Editing an antibody Fv against a bacterial copper chaperone

The starting design was an antibody Fv modelled against a bacterial copper chaperone. All structures and outcomes here were predicted by computation, and none was measured.

Target: MTITLTVNGMNCGHCTQTITKAIMAIDAKATVETDIPSKTVKVSTEVDREKISAAVVDAGYDVLSIV

Starting design: VH: QVQLVQSGAEVKKPGASVKVSCKGSGYTFTDYVMHWVRQAPGQRLEWIGEIIPADGETKYNQKFKGRVTLTVDISASTAYMELSSLRSEDTAVYYCARGRPPGSTSGAFRIWGQGTLVTVSS VL: DVVMTQSPLSLPVTPGEPASISCRSSQSLLDSEGYSYLNWYLQKPGQSPQLLIYGGSYRYSGVPDRFSGSGSGTDFTLKISRVEAEDVGVYYCMQTLEDPPTFGQGTKVEIK

Computed backbone of the complex, before any changes:
């Protein structure tokens, strides 16, 4: 399934790498597409959406919504 | 498990210096800004400064300018805070806290060390 | 520096009852995109602070849903819908929009 997170604080390439790494650590098979201008992270994953969100929050970023 | 472990309590005399360590584990040390915060007895939390471990770049609260030095040892995954010319009003618990990755805006401190009591007395 | 003002400074509560804590900043904490750089922490007795709320209203991972944050800009409120014994401690708001980051005085919540 594909989920989209809106994230505050994702301002740079290092930010996108850190977020991607955090998600991949809980699902090595996930695909992660980040977009700084729209503040979105799109994830194709079998892992529960709340666990994906928690991974991003624990990595130091503010999750504002999940769709 | 992400963890910040600080060095033990210190007793110092006025005019001395103290150096508190903070060892990070369970994460890539160079991926996050390290903050230092203190709390004097019965007082509010007070931000001291931050360091970016990857390049050693620092930012200090002007209240402490000239007395505080933040450093890191990347190979030991350890941050240090040194406070010089100690006064009795510097008696406080000193915390390290992991902030956001470098390049991000300042935000919440999500992981805190256990605190280090520094007592400054004659 | 941005001044953060909390009220009340002491809040004795009967278990099971609601609690409400106010935090006011000396200037707006909104960025140009409407995010408020206001965080709430709980410091339980003998412990380091722990994050409860980020962005004024977003609950941090693992925080019980009896905790809620509201407000924007300069006026913020933390509510506990039913206080439990484990909720005792000192609550702090913190702003991170302007350097240096600054904290409120703290609100001591205790069981009466």

Numbering is sequential along each chain, with HC and LC marking the binder's heavy and light chains. The Fv sat around target Asp62, which formed salt bridges with HC Arg100 and Arg110 and a hydrogen bond with LC Tyr35. LC tyrosines covered target Val57 and Leu64, while CDR-H1 reached target Lys21 and Ala59.

The first mutant was HC P102F, at a CDR-H3 proline that grazed target Cys12, His14 and Cys15. Carrying P102F, the binder was predicted to interact more strongly than the starting design, and it became the running best. The backbone of HC Phe102 hydrogen-bonded to target His14, and HC Thr105 gained a bond to target Asn11. Removing proline frees a backbone NH and loosens the chain, which may have let the loop settle.

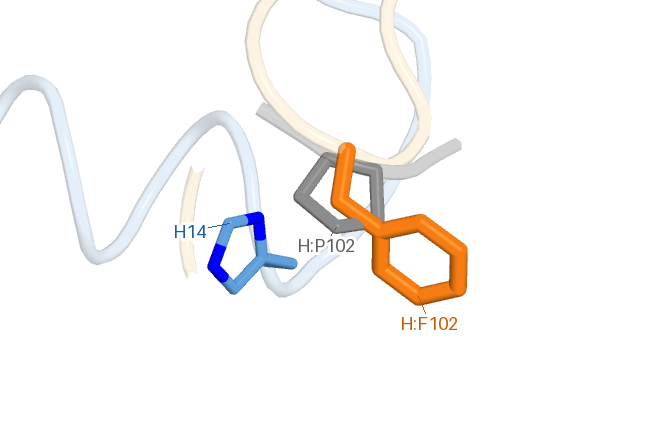
HC P102F beside target His14, with the old side chain gray, the new one orange and the target blue. Throughout, dashed lines are the polar contacts of just the one model drawn; a bond that most other predictions lack is treated as absent in the text.

HC F102V replaced the phenylalanine whose backbone bonded to target His14. Under this variant, predicted interaction was essentially unaffected, and HC Phe102 stayed. Valine only brushed target Cys12, His14 and Cys15, suggesting that neither the ring nor that bond was essential.

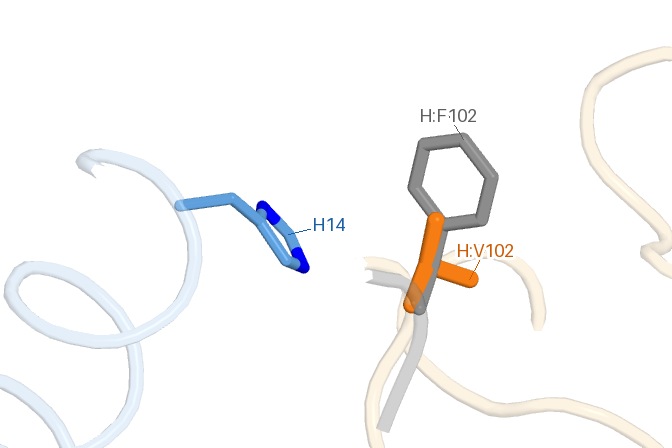
HC F102V beside target His14.

The next mutant combined HC D31N, P101Q and T105L. HC Asp31 had touched and hydrogen-bonded to target His14, HC Pro101 had rested on target Gly60 and Tyr61, and HC Thr105 had bonded to target Asn11. This variant was expected to bind far less tightly than the running best and was dropped. It could not be placed reliably, so contacts could not single out a cause.

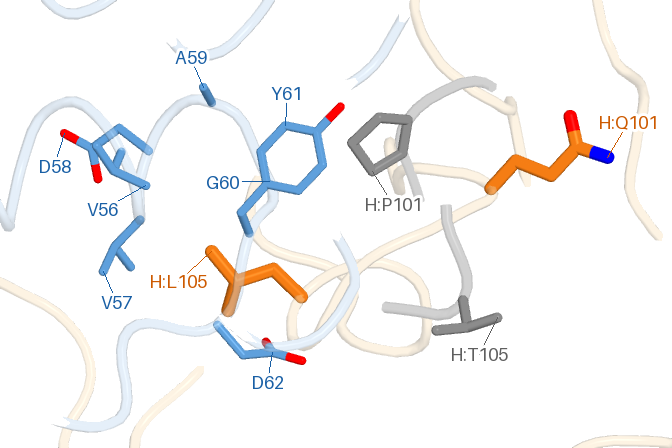
HC T105L and P101Q laid onto the earlier pose, near target Val56 through Asp62.

HC R98H and S106F came with LC Y37Q. HC Arg98 had hydrogen-bonded to the target Asp58 backbone, and HC Ser106 to target Asp62 and the Gly60 backbone, while LC Tyr37 had skimmed target Asn8. On a quick computational pass, the set seemed to hurt binding badly and was discarded. No dependable pose emerged. Phenylalanine may have crowded the serine's small polar site, though that edit was not isolated.

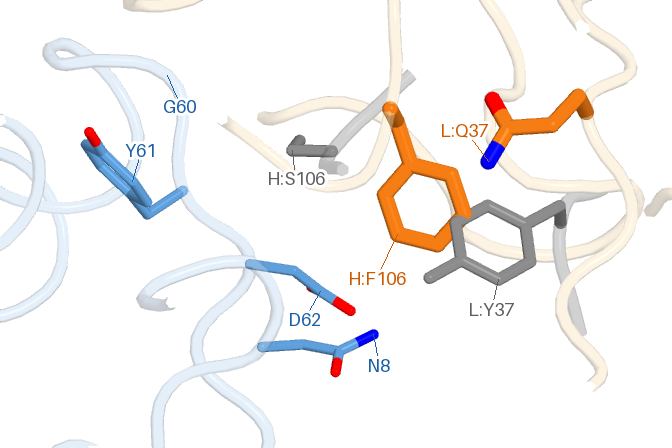
HC S106F and LC Y37Q with target Asn8, Gly60, Tyr61 and Asp62.

HC R110W, LC Y35I and LC Y54T changed residues that all touched target Asp62. HC Arg110 had also bonded to the target backbone at Val57, Gly60 and Tyr61, and LC Tyr54 at target Val63. In this variant, modelled binding was far weaker than in the running best, which stood. Its placement was uncertain. Stripping several polar partners from one patch plausibly cost too much.

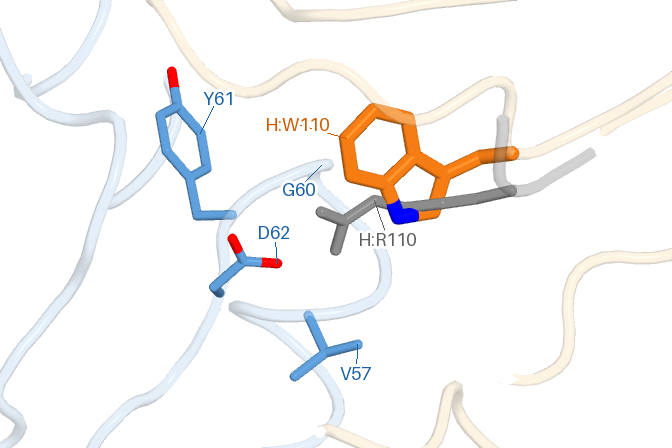
HC R110W with target Val57, Gly60, Tyr61 and Asp62.

HC D31T altered the CDR-H1 aspartate that lay against target His14 and hydrogen-bonded to it. Carrying D31T, the binder formed a weaker predicted interaction than the running best, so aspartate stayed. Threonine scarcely reached target His14 and Thr18, although HC Ser104 gained contact with target Tyr61. A branched, neutral side chain probably suited the histidine less well than a carboxylate.

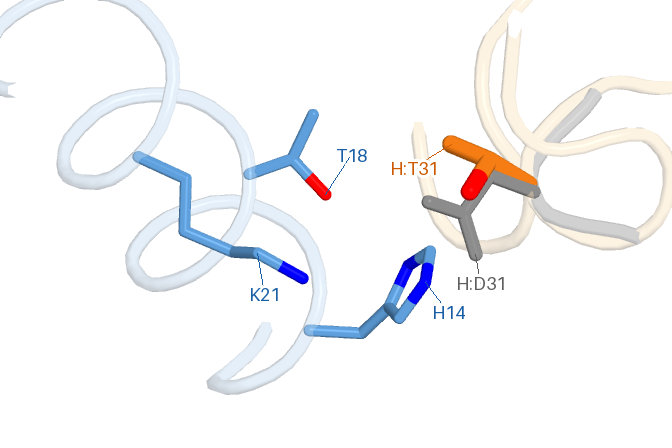
HC D31T with target His14, Thr18 and Lys21.

HC A108M and R110N were tried with LC E98Q. Of the old residues, only HC Arg110 had steady contacts, including its backbone bonds and its salt bridge to target Asp62. Under this variant, interaction was predicted to be favoured, and all three edits entered the running best. HC Met108 lay across target Val57, Gly60 and Asp62, HC Asn110 bonded to the target Asp58 backbone, and LC Gln98 made no lasting contact. The methionine's packing may have offset the arginine's loss, but credit could not be divided.

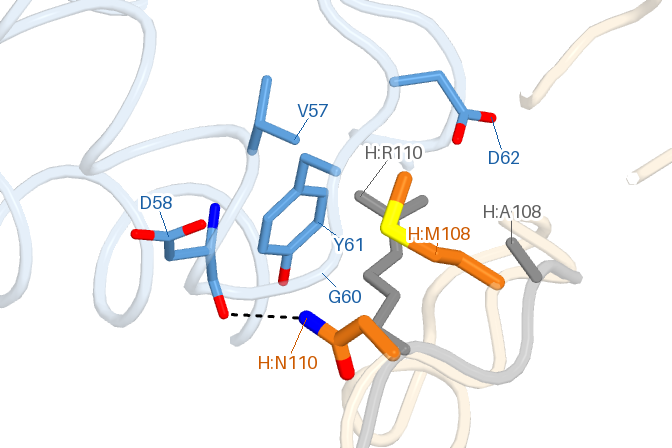
HC R110N and A108M with target Val57, Asp58, Gly60, Tyr61 and Asp62.

HC F102V returned on this background, where phenylalanine leaned on target His14 and bonded to it through the backbone. The variant was expected to bind about as well as the running best and was not adopted. Valine kept the bond without the packing, again suggesting that the ring added little.

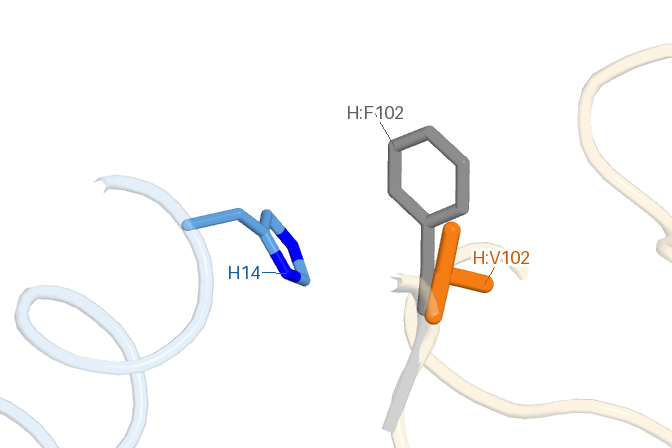
HC F102V next to target His14.

LC Y54N replaced a framework tyrosine that covered target Val57, Asp62 and Val63 and bonded to the Val63 backbone. A quick pass suggested that it hurt predicted binding, so tyrosine stayed. Asparagine hydrogen-bonded to target Asp62, while HC Ser106 lost its own bond there. The small amide probably could not replace the ring's broad surface.

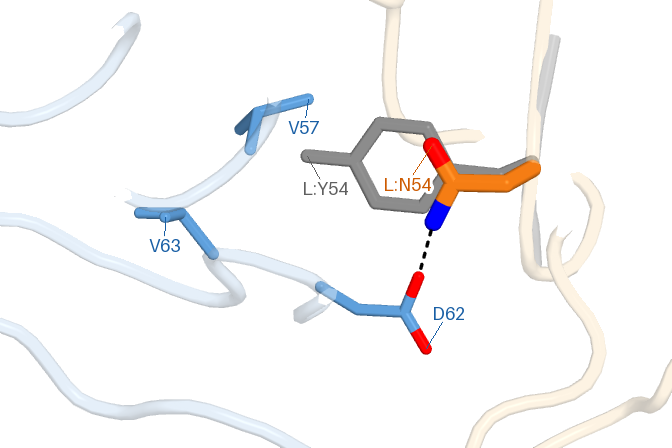
LC Y54N with target Val57, Asp62 and Val63.

HC P101K came with LC Y37F and S61G. The proline had sat on target Gly60 and Tyr61, while the tyrosine and serine had hydrogen-bonded to target Asn8 and Asp58, respectively. In this variant, computed binding was far weaker than in the running best, and nothing was kept. No trustworthy pose resulted. Lost hydroxyls or lost proline packing could have contributed.

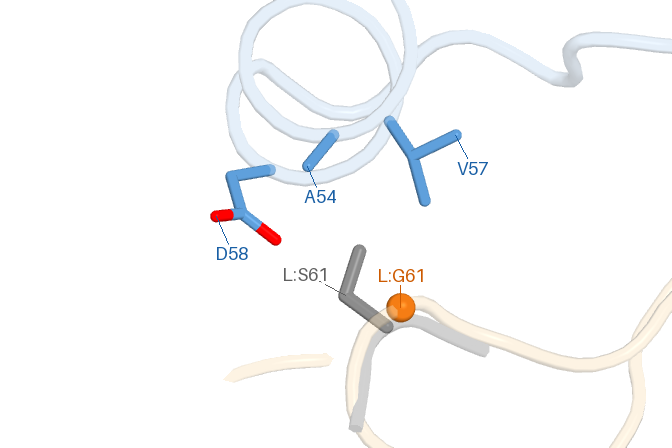
LC S61G laid onto the earlier pose, near target Ala54, Val57 and Asp58.

Another mutant joined HC R98K with LC Y54N and Y60F. HC Arg98 and LC Tyr60 had hydrogen-bonded to target Asp58, and both tyrosines had touched target Val57. Carrying these edits, the binder formed a far weaker predicted interaction than the running best and was set aside. Lysine hardly reached target Asp58, phenylalanine kept only the packing, and asparagine again bonded to target Asp62. HC Thr105 and Ser106 lost bonds to target Asn11 and Asp62. The drop exceeded that of Y54N alone, suggesting a cost from one or both companion edits.

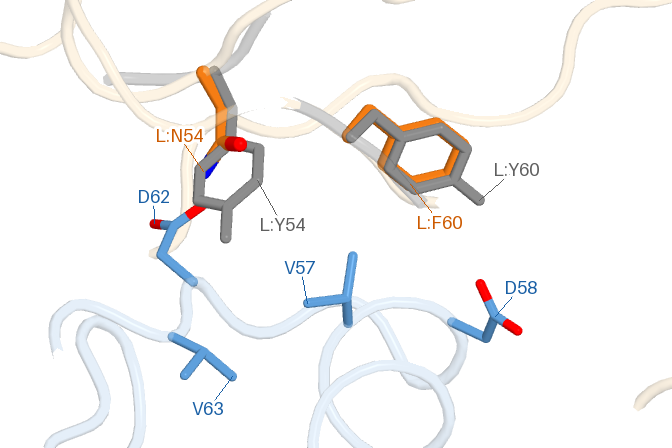
LC Y54N and Y60F with target Val57, Asp58, Asp62 and Val63.

LC D99L changed a CDR-L3 aspartate with no steady target contact. Under this variant, modelled interaction was favoured, and it became the running best. Leucine made no steady contact either. Elsewhere, the HC Gly107 backbone bonded to target Asp62 and LC Glu33 settled against target Lys39. Hydrogen bonds from HC Asp31 and Phe102 to target His14, and from HC Asn110 to target Asp58, disappeared. The effect was presumably indirect, and these contacts did not clearly explain it.

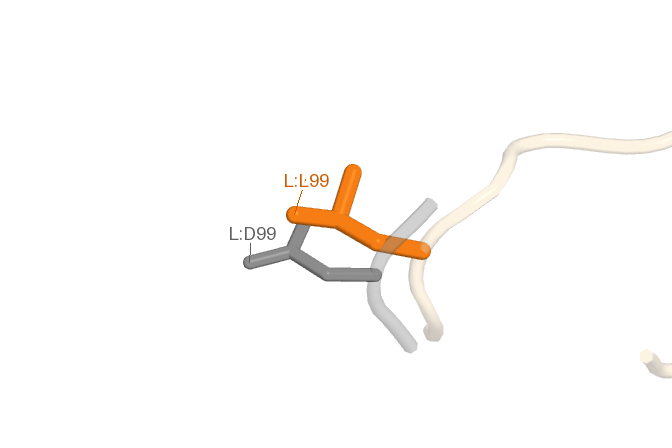
LC D99L, with no target residue near enough to draw.

HC S106A was combined with LC Y35W and Y37F. HC Ser106 had bonded to target Gly60 and Asp62, and LC Tyr37 to target Asn8. LC Tyr35 had covered target Asn8, Asp62 and Leu64 and bonded to the aspartate. The variant was expected to bind far less tightly than the running best and was dropped. It found no convincing pose. Each edit removed a hydroxyl, so lost hydrogen bonds were a plausible cause, as was tryptophan's bulk.

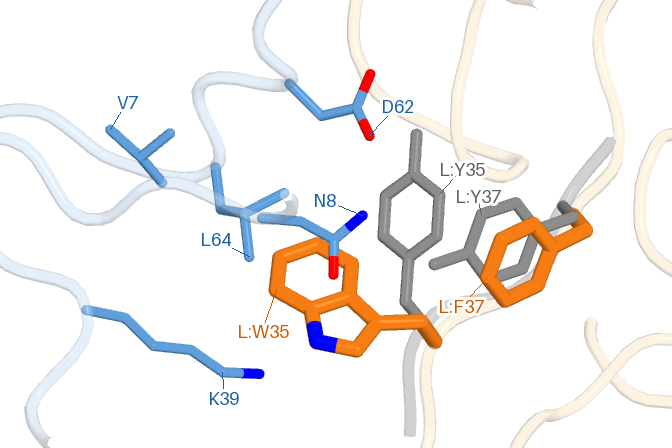
LC Y35W and Y37F laid onto the earlier pose, near target Asn8, Lys39, Asp62 and Leu64.

HC P101Y and T105H came with LC Y60R. The proline had touched target Gly60 and Tyr61, the threonine target Asn11, and the tyrosine target Val57. On a quick pass, the set seemed to hurt predicted binding and was not kept. The pose shifted: HC Tyr101 met target His14, HC His105 had no steady partner, and LC Arg60 formed a salt bridge with target Asp58. CDR-H1 gained contacts, but bonds to target Gly9, Asn11 and Ala59 were lost. The larger side chains may have displaced CDR-H3.

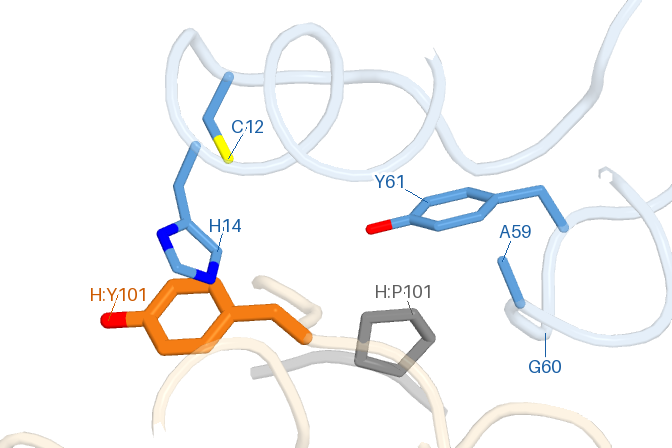
HC P101Y with target Cys12, His14, Ala59, Gly60 and Tyr61.

LC Y60L replaced the CDR-L2 tyrosine resting on target Val57. In this variant, predicted binding was about as strong as in the running best, which was retained. Leucine only grazed the valine, and LC Glu33 lost its packing and salt bridge with target Lys39. Neither site appeared decisive on this background.

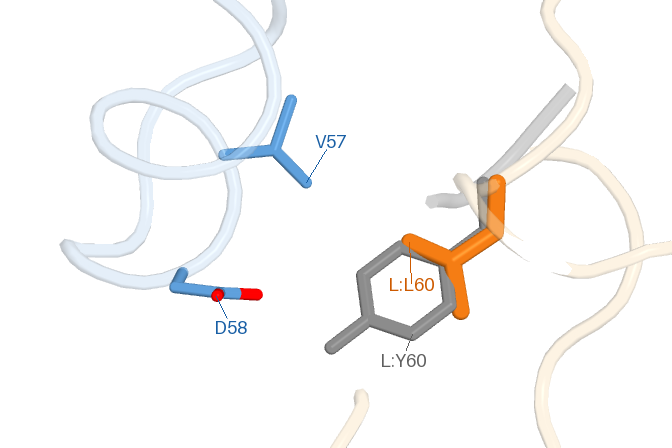
LC Y60L with target Val57 and Asp58.

LC L29V shortened a CDR-L1 leucine with no lasting target contact. Carrying L29V, the binder roughly matched the running best in predicted interaction, and leucine stayed. Valine also made no steady contact, which probably explained the indifference.

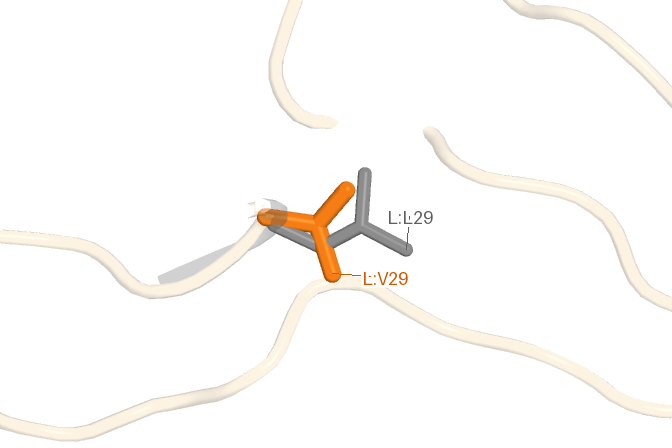
LC L29V, with no target residue close enough to show.

The overall best carried HC P102F, A108M and R110N with LC E98Q and D99L. It had a confidently modelled interface and was predicted to bind far better than the start.

Final design: VH: QVQLVQSGAEVKKPGASVKVSCKGSGYTFTDYVMHWVRQAPGQRLEWIGEIIPADGETKYNQKFKGRVTLTVDISASTAYMELSSLRSEDTAVYYCARGRPFGSTSGMFNIWGQGTLVTVSS VL: DVVMTQSPLSLPVTPGEPASISCRSSQSLLDSEGYSYLNWYLQKPGQSPQLLIYGGSYRYSGVPDRFSGSGSGTDFTLKISRVEAEDVGVYYCMQTLQLPPTFGQGTKVEIK

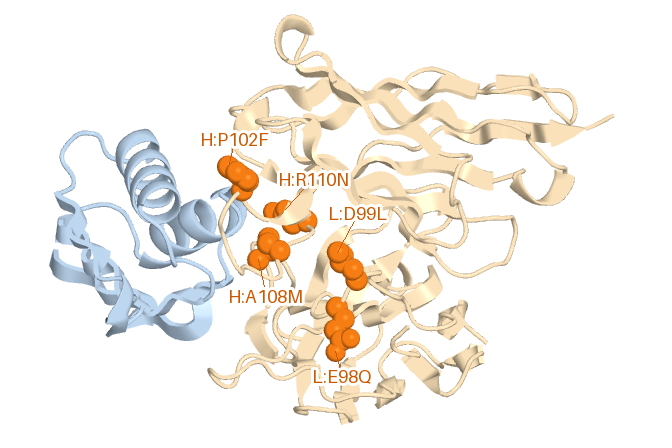
The final complex, with the target pale blue, the binder pale orange and side chains changed from the start as orange spheres.

The predictions favoured a binder that surrounded target Asp62 with neutral hydrogen-bond donors, namely HC Ser106, the HC Gly107 backbone and LC Tyr35, and covered the neighbouring valines with the ring of LC Tyr54. Methionine at HC 108 with asparagine at HC 110 suited this patch, though they were tested only as a set with LC E98Q. Near target His14, the predictions preferred aspartate to threonine at HC 31, and phenylalanine or valine to proline at HC 102. Away from direct contact, they preferred leucine to aspartate at LC 99, while LC 29 tolerated valine.

They argued against shrinking LC Tyr54, whereas LC Tyr60 could give way to leucine. On the less direct evidence of combined edits, they also favoured keeping compact HC Pro101 on target Gly60 and Tyr61, long HC Arg98 at target Asp58, and the hydroxyls of HC Thr105 and LC Tyr37 at target Asn11 and Asn8. Mutants that replaced several such partners at once had the weakest predicted binding.